A minibinder against the flagellar rod protein FlgC

A methionine stands out on one helix of FlgC, a protein of the bacterial flagellar basal-body rod, where a nonpolar surface meets charged side chains. A 70-residue minibinder is modelled with two helices lying across this site.

Target sequence: MDFMTAIDIGASALKAERTHLNVISMNLANAKTTRTVDGGPYRRKEVIFKETEVQSPFSKAMNSALDQEVKGVRVESVQNDRRPLKQVYEPGHPDANEEGYVSYPDINVVEEMTNMLQAMRAYEANVSTITTSKSMYSKALEIGR

Starting binder sequence: DDDDDEEGRKRAIRMAVKIFRAVQDENPSYPVEEIAEILVEAYVLLGMVPEEKADEMYEKLVNIFRKLRQ

Structure prediction before any mutation:
């Protein structure tokens, strides 16, 4: 494997973490949204990740040296969380039903903030990896003149 | 192009206010400065706020959040 394969692995991880960060931001912004364009309350969205195999001489050598597989990551899907909505008694709320209950998304806001921090950390780590790989590639091109 | 950037920043502020209110409902003592720092950093990474405007956005959000908490 060359540095271009390492950059490709890092780029797929960046795209995956950017999507994850977007989804978390949407969940946070809609944590109290009781009515969407579809007419019902917002439903928490979750990101499903999938490991992808990288077939190259470098990844095979690295796997052997580390006694594990080196893999890329991608978003498999973004889907509605299956958790039931929260029912809250607020009879004055415009979206309250006949019994005075409002349906809210089942979103734990502090937990989503923690998820956001973790996603930002993962994104920054991937940027650092790509920056280092590009620097090494540029140095290799300069030397090989 | 400046109009698109300004509209994007206004959307970011509206989103940040919604998030702040949700955080406040769940944890009323969550530090205002931490919420603003997290959101501005996320917005820069997402391309919603230019990096050169990050400090300005941070100060604006802190001021807004402090008023909302009162």
């Amino acid at each position: 494997m060359d540095f271009m394969t390492a950059i490709d692995i890092g780029a797929s991880a960046l795209k995956a973490e950017r999507t994850h960060l977007n989804v978390i931001s949407m969940n946070l912004a809609n944590a109290k949204t009781t009515r969407t364009v579809d007419g019902g309350p917002y439903r928490r969205k979750e990101v499903i990740f999938k490991e992808t195999e990288v077939q190259s001489p470098f990844s095979k050598a690295m796997n052997s040296a580390l006694d594990q597989e080196v893999k890329g990551v991608r978003v498999e899907s973004v889907q509605n969380d299956r958790r039931p909505l929260k029912q809250v008694y607020e009879p004055g709320h415009p979206d309250a039903n006949e019994e005075g209950y409002v349906s809210y998304p089942d979103i734990n806001v502090v937990e989503e903030m923690t998820n956001m921090l973790q996603a930002m950390r993962a994104y920054e780590a991937n940027v650092s990896t790509i920056t280092t790989s590009k620097s090494m590639y540029s140095k290799a091109l300069e030397i090989g003149r | 192009d400046d109009d698109d950037d300004e509209e994007g920043r206004k959307r970011a502020i509206r989103m940040a206010v919604k998030i702040f209110r949700a955080v406040q409902d769940e944890n009323p003592s969550y530090p205002v400065e931490e919420i603003a720092e997290i959101l501005v950093e996320a917005y820069v990474l997402l391309g919603m706020v230019p990096e050169e405007k990050a400090d300005e956005m941070y100060e604006k959000l802190v001021n807004i959040f402090r008023k909302l908490r009162q």

Nothing here is measured at the bench: structures and outcomes alike are computed predictions.

The methionine is target M120, which meets I38, E41 and L45 of the binder's second helix. The binder's first helix covers target L28, A29, V109 and M113. Each mutant is made from, and compared with, the best design so far, called the reference.

Mutant 1. Computed against the starting design, M15N with R21E and L45M is positive for binding. Binder M45 keeps the leucine's contacts with target L21, M120 and Y123 and also reaches E124, though a backbone hydrogen bond to target R18 is lost. Binder N15 only grazes target A29, and binder position 21 has no lasting contact. Methionine's longer reach may explain the gain, but it is not tested alone. All three changes enter the reference.

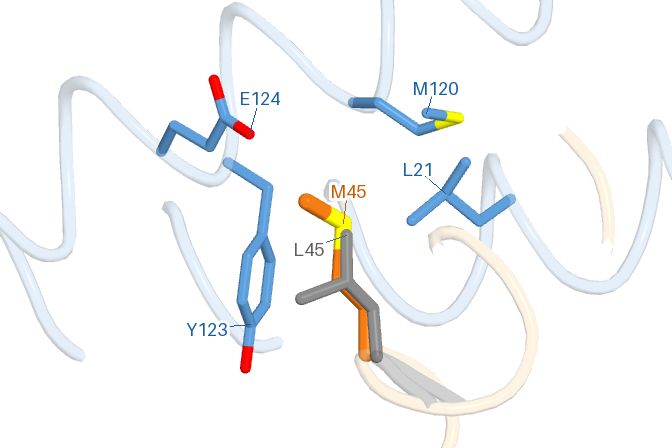
L45M, with the old side chain in gray, the new one in orange, and target L21, M120, Y123 and E124 in blue. In every panel, a dashed line is a polar contact in that particular model; the text counts only contacts that most of the models share.

Mutant 2. E26Y with L46D is predicted to weaken binding greatly, and no reliable complex emerges. In the reference, binder E26 hydrogen-bonds to the backbone of target V109 and V110, while binder L46 rests on target R18, L21 and N22. Tyrosine probably cannot reproduce those bonds, and aspartate puts a charge where a nonpolar side chain fits.

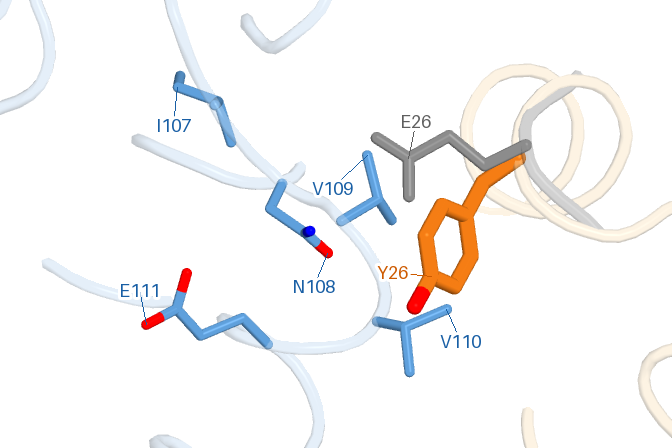
E26Y, laid onto the reference pose, beside target N108, V109 and V110.

Mutant 3. Binding-wise, the I19W, I38M, A42V mutant is predicted to be severely impaired. It cannot be placed with confidence. All three changes alter nonpolar contacts: binder I19 with target L28 and A29, and binder I38 and A42 with the surface around target M116 and M120. Crowding is a plausible cause.

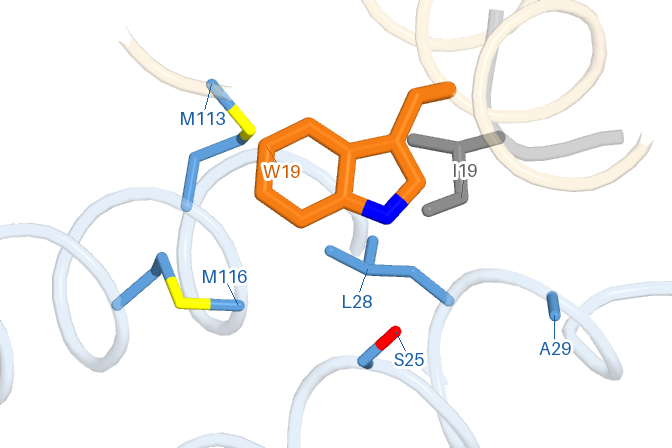
I19W among target S25, L28, A29, M113 and M116.

Mutant 4. Computed against the reference, K18F with A42M is strongly negative for binding, leaving the bound arrangement uncertain. Binder K18 ordinarily lies against target A29, and binder A42 against target M116 and M120. An alanine in contact implies closely approaching helices, which a methionine may push apart.

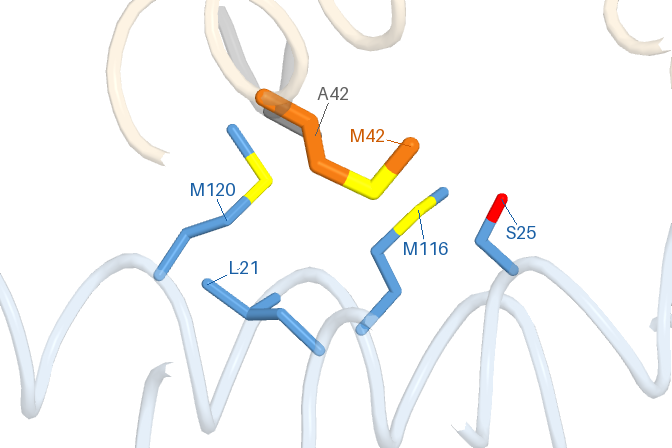
A42M beside target L21, S25, M116 and M120.

Mutant 5. E41Y with M45Q is expected to weaken binding sharply, and the model finds no convincing fit. Tyrosine removes the charge with which binder E41 forms a salt bridge to target R121. Glutamine is about as long as methionine, but its polar amide probably suits target L21, M120 and Y123 less well.

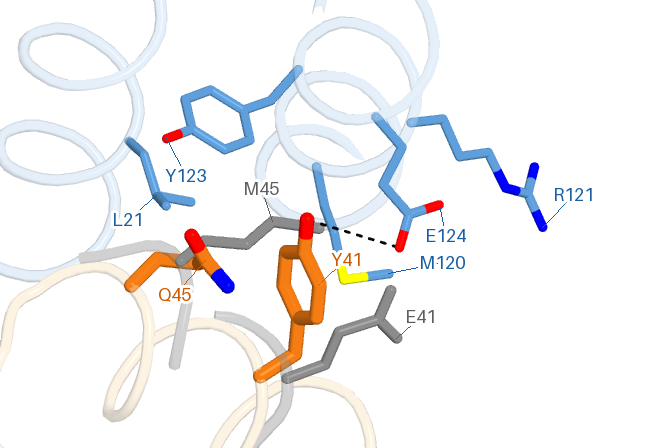
M45Q and E41Y with target L21, M120, R121, Y123 and E124.

Mutant 6. Binding-wise, the D25N, I35V, A42L mutant is modelled as heavily impaired. Binder L42 gains target L21 but loses M120, while binder N25 and V35 draw away from target K32 and M113, respectively. Elsewhere, binder I38 loses target M116, and binder E26 loses its hydrogen bond to target V110. Such scattered losses suggest a shift of the whole binder, perhaps forced by the leucine.

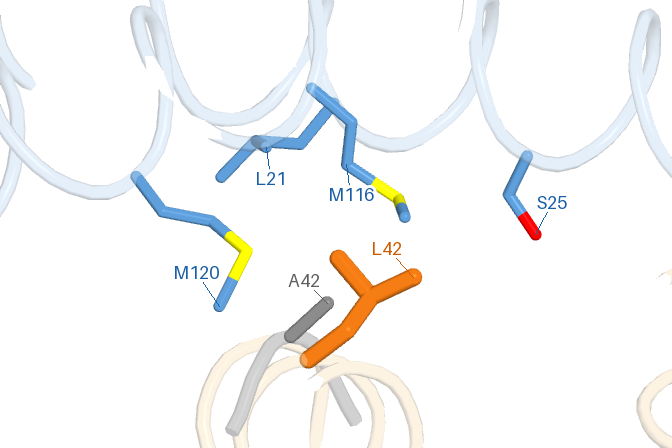
A42L beside target L21, S25, M116 and M120.

Mutant 7. Computed against the reference, I19W with M45P is strongly negative for binding. No dependable structure is available to show why. Tryptophan may be too large for the place binder I19 occupies by target L28 and A29, and proline may distort the second helix where it meets target M120 and Y123.

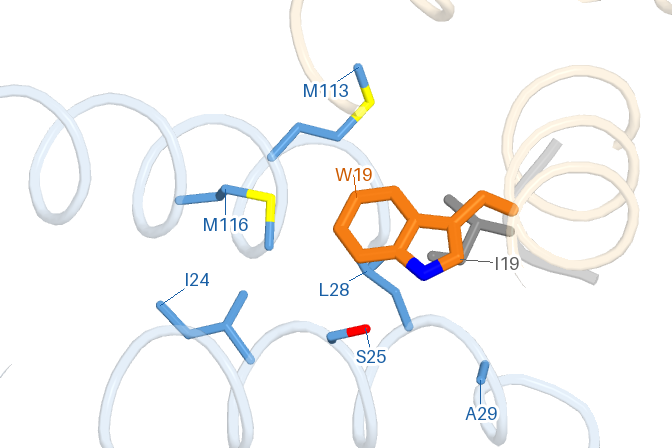
I19W with target I24, S25, L28, A29, M113 and M116.

Mutant 8. I19E with V23I and E41Y is predicted to weaken binding greatly. New hydrogen bonds join binder E19 to target S25 and binder Y41 to target E124, and binder I23 keeps the valine's contacts. However, the salt bridge to target R121 disappears, and target V109 loses both its contact with binder A22 and its hydrogen bond to binder E26. The new bonds apparently cannot repay these losses and the cost of a charge beside target L28.

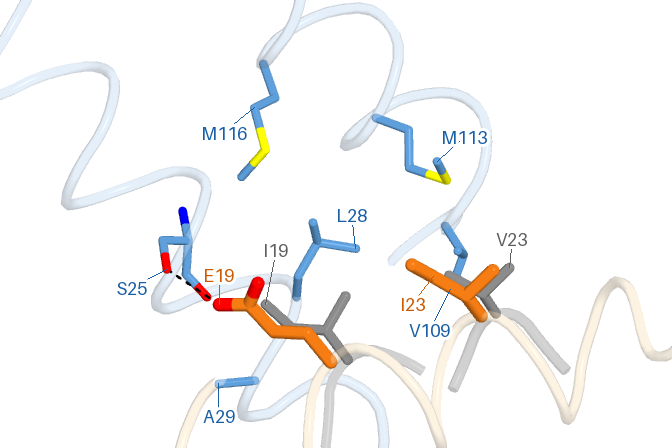
I19E and V23I with target S25, L28, A29, V109 and M113.

Mutant 9. Binding-wise, the E26L, L39R mutant is predicted to be badly impaired, with no well-defined position on the target. Leucine lacks the carboxylate that bonds to the backbone of target V109 and V110. Binder L39 only brushes target M116, but arginine there may bring a charge into nonpolar surroundings.

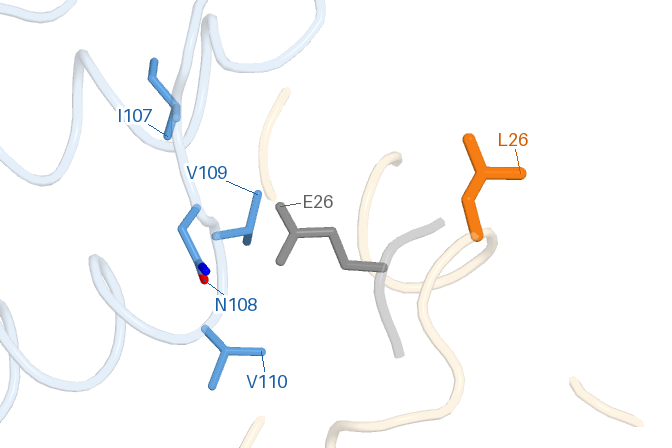
E26L, laid onto the reference pose, beside target I107, N108, V109 and V110.

Mutant 10. Computed against the reference, V23Y with M45V is essentially flat for binding. Binder Y23 adds target V110 to its contacts with V109 and M113. Binder V45 holds target L21 and Y123 and makes a backbone hydrogen bond to R18, but no longer reaches M120 or E124. Binder A22, D25 and E26 also lose contacts. Gains and losses may cancel, and the reference stands.

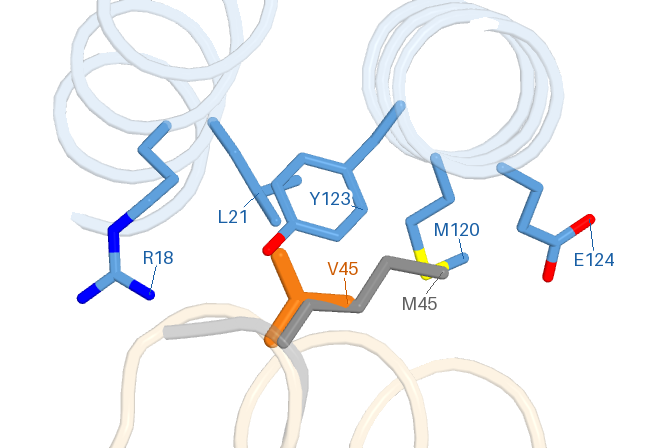
M45V among target R18, L21, M120, Y123 and E124.

Mutant 11. N15L with Y30R and E41D is expected to weaken binding. The shorter binder D41 still touches target M120 but gives up the salt bridge to R121. Binder L15 adds little, and binder R30 loses a faint contact with target M113. Although binder L39 settles onto target M116, binder A22 and E26 loosen around target V109, which may add to the decline.

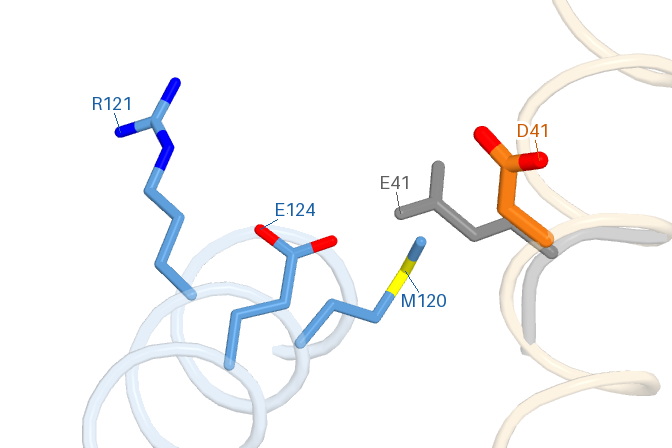
E41D beside target M120, R121 and E124.

Mutant 12. Binding-wise, the I19Y, A42Y mutant is computed to be severely impaired, and its placement is unresolved. Aromatic rings replace the isoleucine facing target L28 and A29 and the alanine facing target M116 and M120. One or both probably lack room.

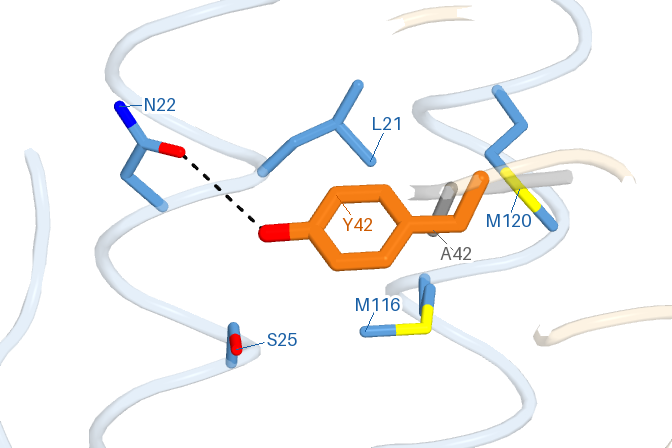
A42Y among target L21, N22, S25, M116 and M120.

Mutant 13. Computed against the reference, A22F with E26I and M45F is strongly negative for binding, yielding no trustworthy complex. Binder A22 and E26 both meet target V109, so that spot gains bulk and loses hydrogen-bonding groups at once. A rigid ring may also fit between target L21 and Y123 less easily than methionine does.

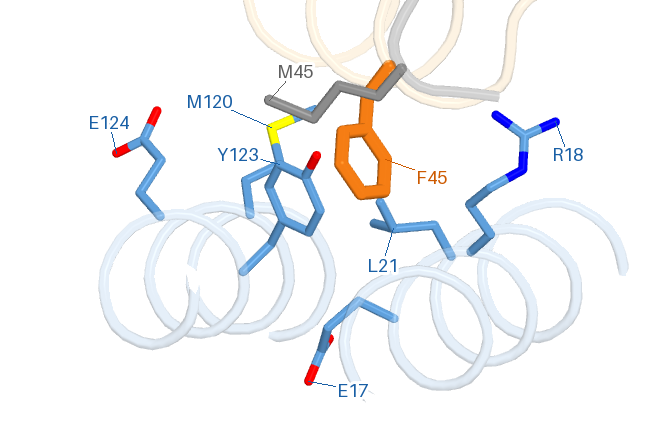
M45F among target R18, L21, M120, Y123 and E124.

Mutant 14. R9Y with V40A is predicted to improve binding. Neither position, in the binder's first and second helices respectively, holds a steady contact with the target before or after. A hydrogen bond appears between binder Y43 and target S25, so the effect may be indirect, but the contacts do not show how. Both changes join the reference.

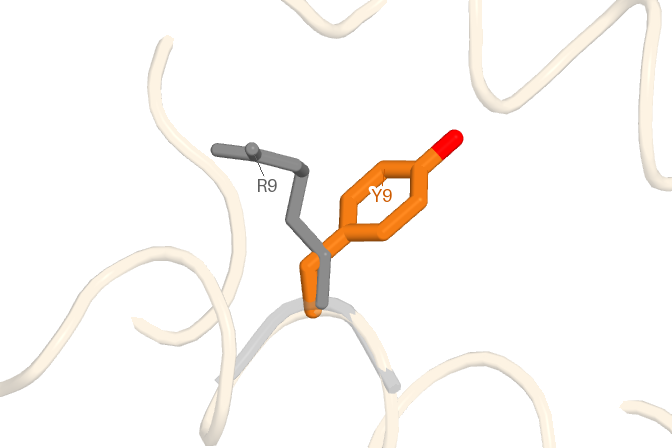
R9Y, with no target residue near enough to be drawn.

Mutant 15. Binding-wise, the P31S, M45R mutant is predicted to be impaired. Binder position 31, in a loop, stays clear of the target. Binder R45 gains a salt bridge to target E124 and a hydrogen bond to the M120 backbone, but loses target L21 and the backbone bond to R18 that the reference has by now regained. Binder E26 also loses its hydrogen bonds. The charge pair seems a poor exchange for these interactions.

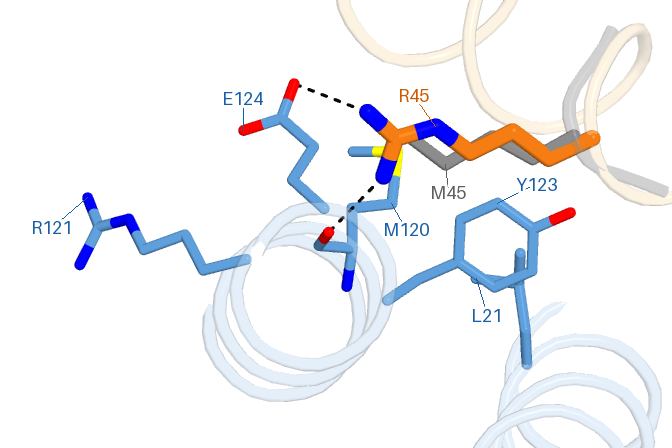
M45R with target L21, M120, R121, Y123 and E124.

Mutant 16. Computed against the reference, E26V with L39F and A42K is strongly negative for binding, and no clear binding mode remains. Valine cannot supply the glutamate's hydrogen bonds to target V109 and V110. Binder L39 and A42 both lean on target M116, which is unlikely to accommodate a ring and a charge.

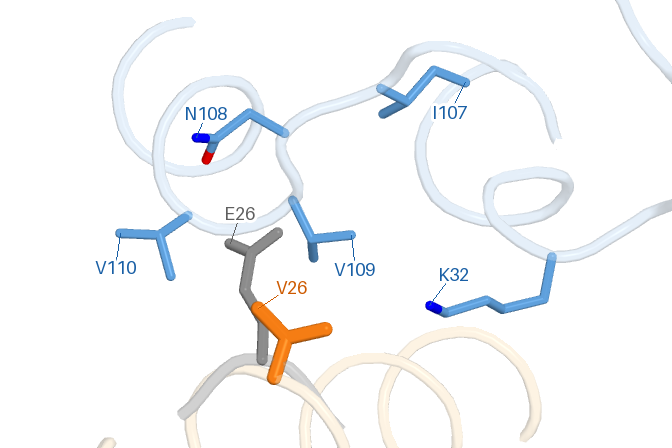
E26V, laid onto the reference pose, beside target K32, N108, V109 and V110.

Mutant 17. Q24N with L46M is expected to improve binding. Binder M46 keeps target L21 and N22 and extends to S25, which binder I19 now touches too. Position 46 gives up a backbone hydrogen bond to target R18, binder D25 leaves target K32, and binder E26 retains only its packing against target V109. Since binder position 24 makes no lasting contact, better packing around target S25 is the likelier explanation. Both changes are carried forward.

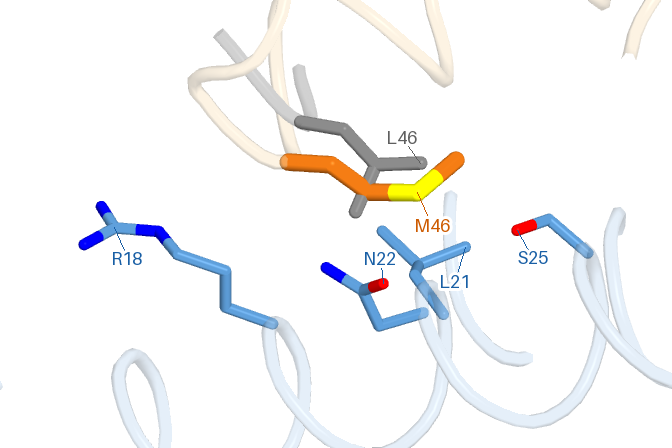
L46M beside target R18, L21, N22 and S25.

Mutant 18. Binding-wise, the E26M, A42I mutant is modelled as greatly impaired, without a credible bound structure. Binder E26 now merely rests on target V109, so lost hydrogen bonds are a less obvious cause. The branched isoleucine may crowd target M116 and M120, though the two effects cannot be separated.

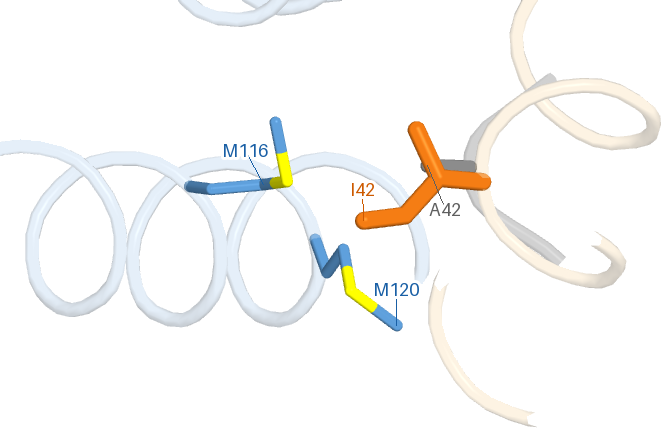
A42I beside target M116 and M120.

The best design overall is mutant 17, which carries R9Y, M15N, R21E, Q24N, V40A, L45M and L46M. Its interface is modelled with confidence, and it is predicted to bind far better than the starting design.

Final binder sequence: DDDDDEEGYKRAIRNAVKIFEAVNDENPSYPVEEIAEILAEAYVMMGMVPEEKADEMYEKLVNIFRKLRQ

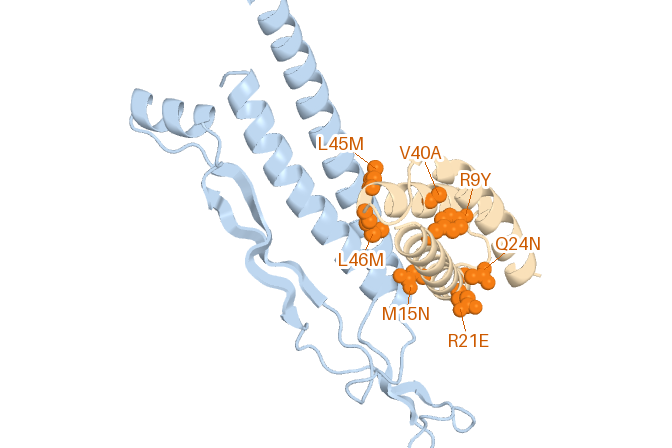
The whole final complex, with the target in pale blue, the binder in pale orange, and side chains that differ from the start as orange spheres.

The predictions favor a closely fitted, largely nonpolar face against FlgC, although no change is tested alone and each preference is an inference. On the binder's first helix, I19 covers target S25, L28 and A29, while binder A22 and V23 meet target V109. Position 23 can accept tyrosine in at least one setting, whereas every mutant with a ring or a charge at position 19 fares much worse. Glutamate is favored at binder position 26, even though its hydrogen bonds do not persist in the final model.

On the second helix, binder I38, L39 and A42 cover target M113, M116, L117 and M120. Alanine appears to be the size that position 42 needs, since every larger replacement accompanies a large predicted loss. Binder position 41 favors glutamate over aspartate or tyrosine, and positions 45 and 46 favor flexible, nonpolar methionines around target L21. The predictions argue against polar, charged, aromatic or helix-breaking side chains at 45, against an acid at 46, and against giving up existing packing to gain a hydrogen bond or salt bridge.